Client: The target is a thermonuclease family protein from Paracoccus.

Target sequence: MPTEVAAPATPSRFDFAGQVTRVVDGDTFWINGQRSRVRVWGLDAPEIGNAGGSTATAQLAGLVSGHSVQCRMRDVDRYGRIVGQCWLPDGRDIAATMMISSGTAREYCRFSGNYYGTC

Starting minibinder: QEPEPEPPDLALFRHLLEFAARVLARSKRILASGRPPEPGELSAAEIARLERKHARYLAYYRRKEAQ

Predicted starting complex, target first:
Amino acid sequence: MPTEVAAPATPSRFDFAGQVTRVVDGDTFWINGQRSRVRVWGLDAPEIGNAGGSTATAQLAGLVSGHSVQCRMRDVDRYGRIVGQCWLPDGRDIAATMMISSGTAREYCRFSGNYYGTC
Amino acid sequence: QEPEPEPPDLALFRHLLEFAARVLARSKRILASGRPPEPGELSAAEIARLERKHARYLAYYRRKEAQ
Repeated sequence: MPTEVAAPATPSRFDFAGQVTRVVDGDTFWINGQRSRVRVWGLDAPEIGNAGGSTATAQLAGLVSGHSVQCRMRDVDRYGRIVGQCWLPDGRDIAATMMISSGTAREYCRFSGNYYGTC
Repeated sequence: QEPEPEPPDLALFRHLLEFAARVLARSKRILASGRPPEPGELSAAEIARLERKHARYLAYYRRKEAQ
């Protein structure tokens, strides 16, 4: 079972936040006010067009679309995406929630180092 | 994963590098404090990897700016 990671307990500084305006695939979305896509840190979803990709995309969209998310930057990639750990308004970690609910999205163990405990 | 995205323009890339530099600076201060990381905070290994990546991206940016 993936480890649920609650949002930071102290009045910590999220690095960015905003309402999700478009879900790109099962681990990537746009938020209002951010100039780059947000890739969900530690989550590996199949791409659109591959097996499980449309399912993962729909599950992420159902989880985040229209909601404000709060994120901390953990990385940047060569494609100009911010790789962020992000939380829903109810405090759930988006990556962990996707791992529990999706059936097709998995922990990205090479980069997460078993952070969620599913490797 | 997504299809191959286009590379970011130079202004966006500079913005991302400045953002990464701020995150690196904060992360190093936190690591030096000795307390355990809170959710979303970078480990020593993650700091080192991001720092190497930042150096590579900065070199790329400078080459493109000179062209």

Consultant: All the structures and binding effects here come from computation, not measurement.

Client: What does E2A do? The binder's E2, in its opening loop, only grazes target E47.

Consultant: Predicted binding is about the same. Alanine makes no lasting contact, so the glutamate probably contributes little. The baseline stays.

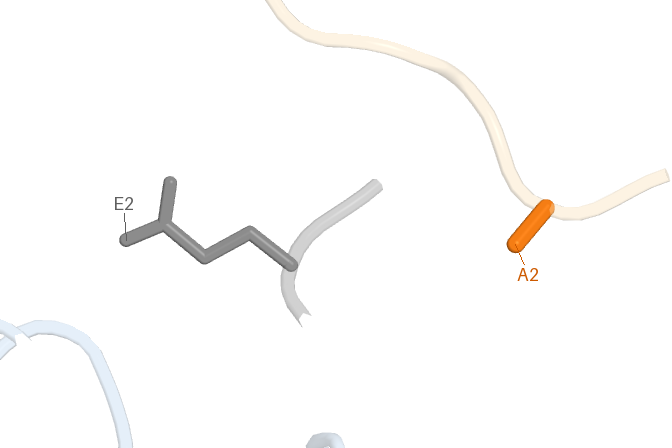
E2A, with no target residue near enough to draw; close-ups show old side chains in gray, new ones in orange and target residues in blue. The close-ups each come from a single predicted structure, whose polar contacts are dashed; the discussion ignores those that don't recur across predictions.

Client: And E2I, at that same lightly touching glutamate?

Consultant: Again the prediction hardly moves, and the baseline stands. Isoleucine also just brushes target E47, suggesting a position too peripheral to matter.

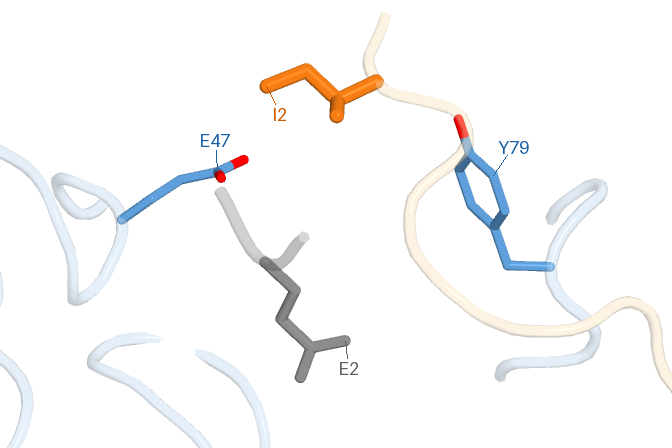
E2I with target E47 and Y79.

Client: What about S27M? This serine in the binder's first helix has no stable target contact.

Consultant: The design is predicted to bind more tightly and becomes the baseline. Methionine only skims target R72, but binder F13, L17 and A20 gain packing on target G80, V76 and M73, while some other contacts go. The benefit may come indirectly, from how the helix sits.

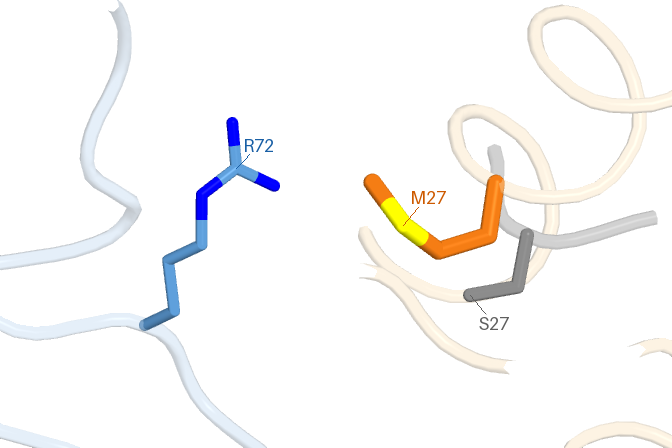
S27M with target R72.

Client: Next is G40D, in the loop between the binder's helices. The glycine's backbone hydrogen-bonds to target Q85.

Consultant: No real change is expected, so it is not kept. Aspartate hydrogen-bonds to target Y115 and packs against it, and the backbone bond moves to target R74. Packing lost along the first helix may cancel the gains.

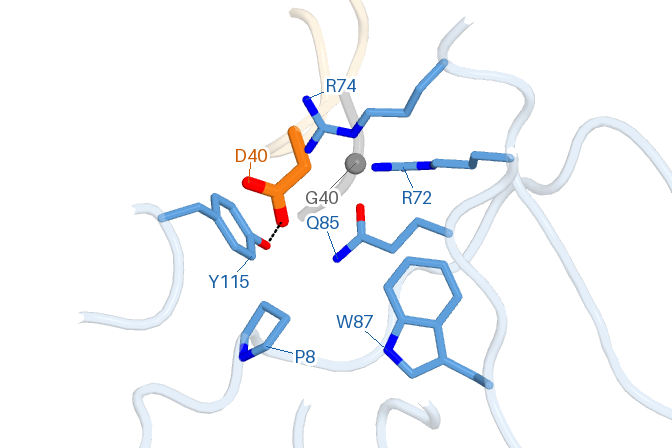
G40D with target R74, Q85 and Y115.

Client: How about L12F, E41F and L50M together? L12 packs on target R35, E41 forms a salt bridge with target R72, and L50, in the second helix, rests on target D75.

Consultant: This step is expected to hurt and is dropped. Each replacement keeps its partner, and M50 also reaches target R74. However, binder positions 38 and 41 both lose salt bridges to R72, and binder F19 leaves target F16 and M73. Lost charge pairing is plausible, though no single mutation can be blamed.

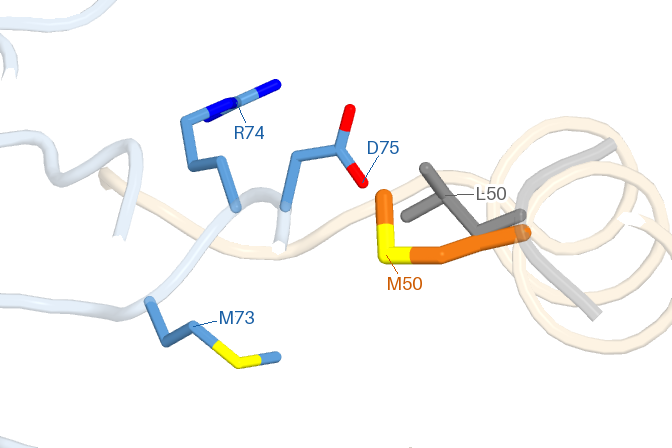
L50M with target M73, R74 and D75.

Client: What of E6D, L16F and A20F? E6 lightly touches target R37 and Y79. In the first helix, L16 packs on target S36, V76, G80 and I82, and A20 on target M73.

Consultant: Tighter binding is predicted, and all three enter the baseline. The pose shifts, with binder F16 on target V76 and G80, and F20 on target M73 and V76. D6 packs on target Y79 and makes a backbone-to-backbone hydrogen bond with target R78, which binder P3 and E4 also engage. The rings may cover the hydrophobic strands better while the loop adds an anchor, but their shares cannot be separated.

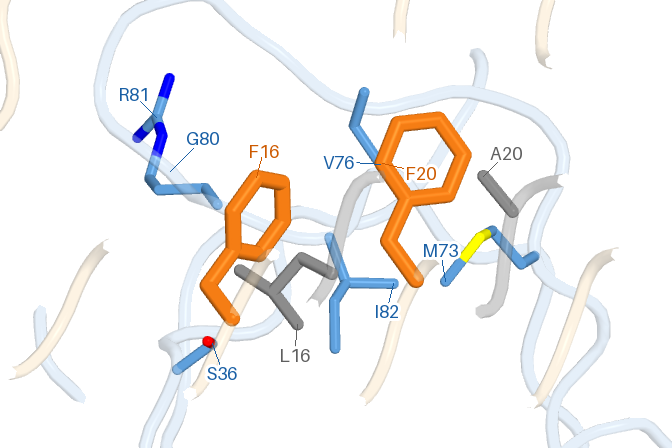
L16F and A20F with target M73, V76, G80 and I82.

Client: And H15V? This first-helix histidine lies against target R35.

Consultant: The variant is predicted to bind more weakly, so H15 stays. Valine still touches that arginine, but binder P3, E4 and D6 lose their hold on target R78. The local contacts do not explain that distant loss.

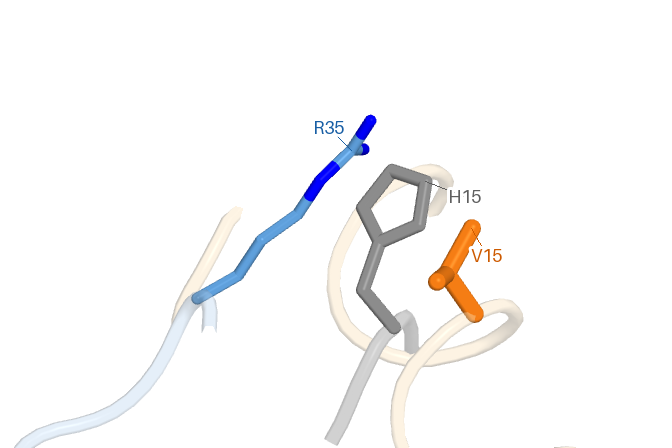
H15V with target R35.

Client: Suppose we combine P5Y, F13M and R35E. P5 grazes target R78, F13 packs on target G80, and the binder's loop residue R35 sits near the like-charged target R13.

Consultant: Predicted binding weakens, and the baseline holds. Y5 packs on target Y79 and E35 forms a salt bridge with R13, but M13 has no steady contact and binder E4 loses its bond to R78. Those losses may outweigh the new charge pair.

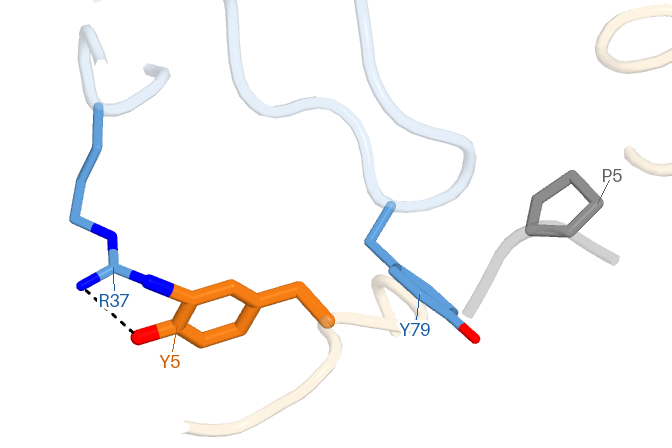
P5Y with target R37 and Y79.

Client: What does V23I do? The valine, in the first helix, contacts target D15 and M73.

Consultant: It is expected to help, and joins the baseline. Isoleucine packs on target F16, M73 and I82, so one extra carbon seems to fill this hydrophobic patch better. Binder R26 trades its salt bridge with D15 for packing.

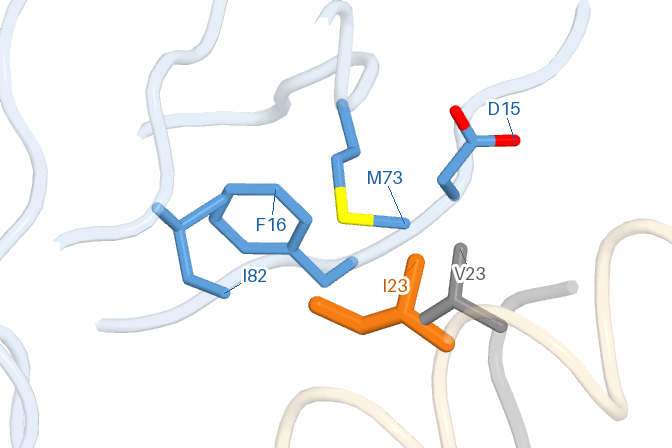
V23I with target D15, F16, M73 and I82.

Client: Then I23F, replacing that isoleucine against target F16, M73 and I82?

Consultant: Much weaker binding is predicted, so I23 remains. Phenylalanine lies on target M73 and R74 instead, the pose shifts, and the opening loop releases target R78. The patch apparently has room for isoleucine but not for a ring.

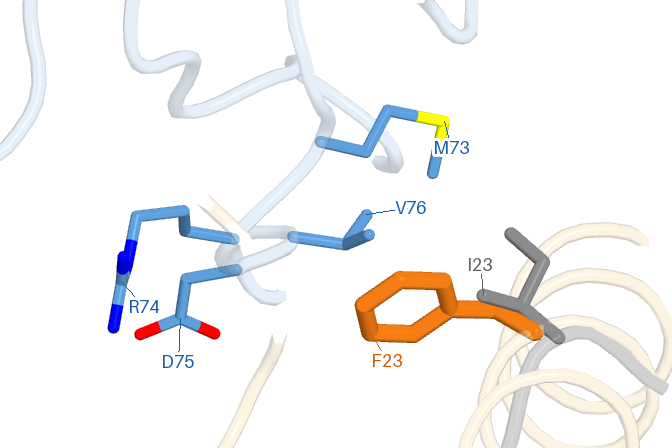
I23F with target M73, R74, D75 and V76.

Client: How do P7F, F19I and E38R fare together? P7 brushes target R78 and Y79. F19 packs on target F16, I31, Q34, S36 and I82. E38 hydrogen-bonds to target S12, packs on R13 and forms a salt bridge with R72.

Consultant: They are expected to hurt and are not adopted. F7 packs on target Y79 and G80, but I19 keeps only Q34 and I82, and R38 brings positive charge near R13. Reduced packing and repulsion could both contribute.

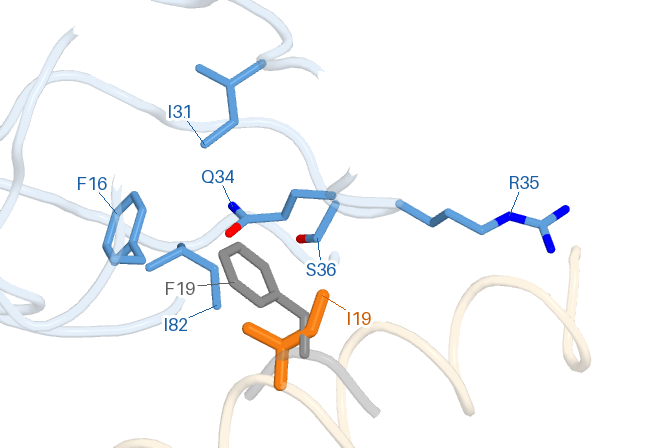
F19I with target F16, I31, Q34, S36 and I82.

Client: What about I30E? This first-helix isoleucine packs on target R13.

Consultant: It is predicted to bind far more weakly, leaving the baseline unchanged. Glutamate pairs with target R72 instead, while binder P8, L12 and H15 lose target R37, W30 and R35. The new salt bridge may draw the helix out of position.

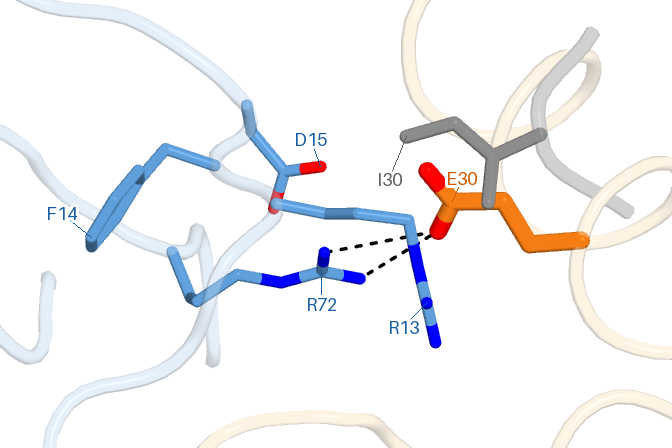
I30E with target R13 and R72.

Client: And L50Y, where the leucine rests on target D75?

Consultant: This is expected to hurt badly, so L50 stays. Tyrosine still packs on D75, yet the opening loop loses target R78. Its bulk may disturb the fit, though the local contacts leave the cause unclear.

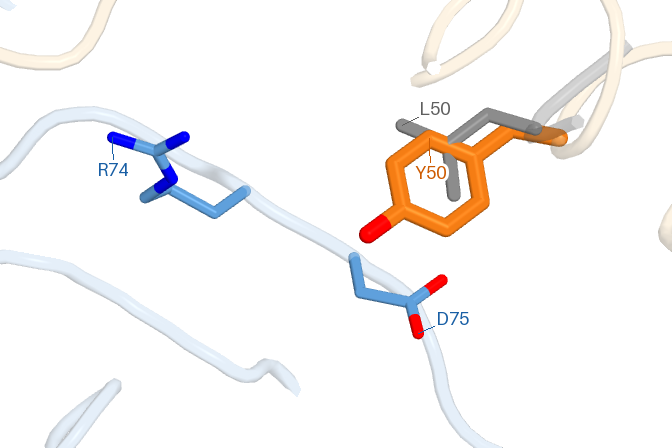
L50Y with target R74 and D75.

Client: Consider E4K, R35L and L42Q, all in binder loops. E4 has a backbone hydrogen bond to target R78, R35 lies near target R13, and L42 skims target M73 and R74.

Consultant: Predicted binding becomes much weaker, and none is kept. K4 packs on target Y79, L35 on R13, and Q42 hydrogen-bonds to the backbone of M73 and R74. The pose shifts and the R78 anchor goes. Lysine may be unwelcome near that arginine, but this step does not isolate it.

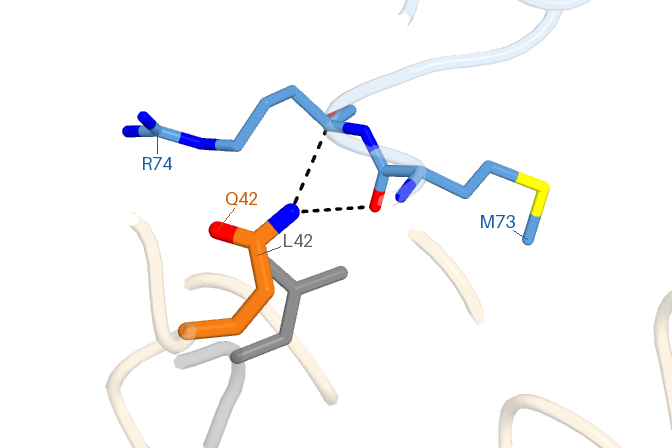
L42Q with target M73 and R74.

Client: What happens with K53Y? This second-helix lysine forms a salt bridge with target D75, and both packs on target V76 and hydrogen-bonds to its backbone.

Consultant: It is expected to hurt greatly and is set aside. The modelled pose is too uncertain to assign new contacts. Tyrosine cannot supply the charge that pairs with D75, which may be the reason.

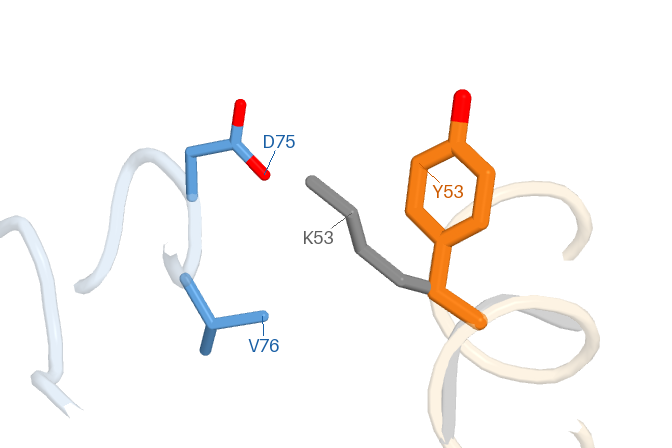
K53Y with target D75 and V76.

Client: And D6W? The aspartate packs on target Y79 and shares a backbone hydrogen bond with target R78.

Consultant: The design is predicted to bind much more weakly, so D6 stays. Tryptophan packs on target G80 instead, and binder P3 and E4 lose R78, although P5 gains it. The large ring probably displaces the loop.

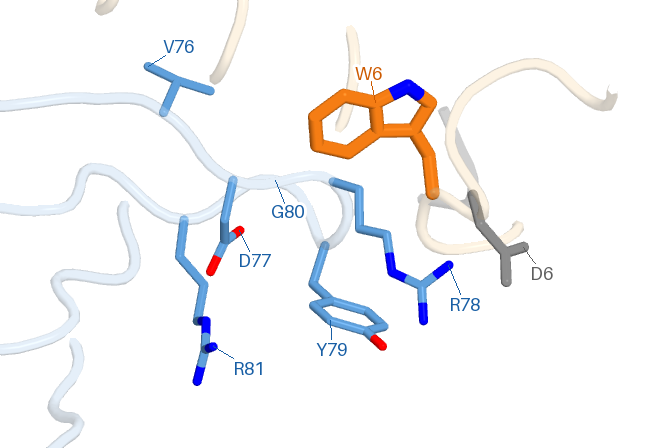
D6W with target R78, Y79 and G80.

Client: Which design is best overall?

Consultant: The one carrying E6D, L16F, A20F, V23I and S27M. It has a confidently modelled interface and is predicted to bind far more tightly than the start.

Its sequence: QEPEPDPPDLALFRHFLEFFARILARMKRILASGRPPEPGELSAAEIARLERKHARYLAYYRRKEAQ

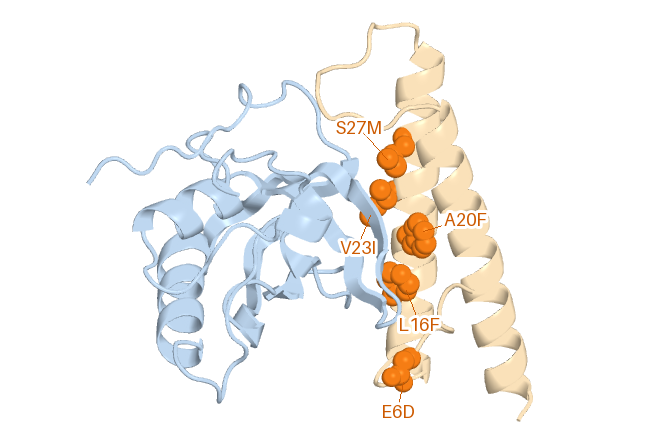
The whole complex, with the target pale blue, the binder pale orange and side chains that differ from the start as orange spheres.

Client: So what does this target want from a binder?

Consultant: The predictions favor a hydrophobic first helix over target F16, M73, V76 and I82, with phenylalanines at binder positions 16, 19 and 20 and isoleucine at 23. The phenylalanine evidence comes only from combined mutations. They also favor H15 against target R35, I30 against target R13, and methionine at 27.

Around that core, they favor binder E4 and D6 holding target R78 through backbone bonds, acidic E38 and E41 near target R13 and R72, and positive K53 beside target D75.

They disfavor large rings at binder positions 6, 23, 50 and 53, and glutamate at 30. A new salt bridge or hydrogen bond brings no predicted gain in these steps when established contacts are lost and hydrophobic packing does not improve.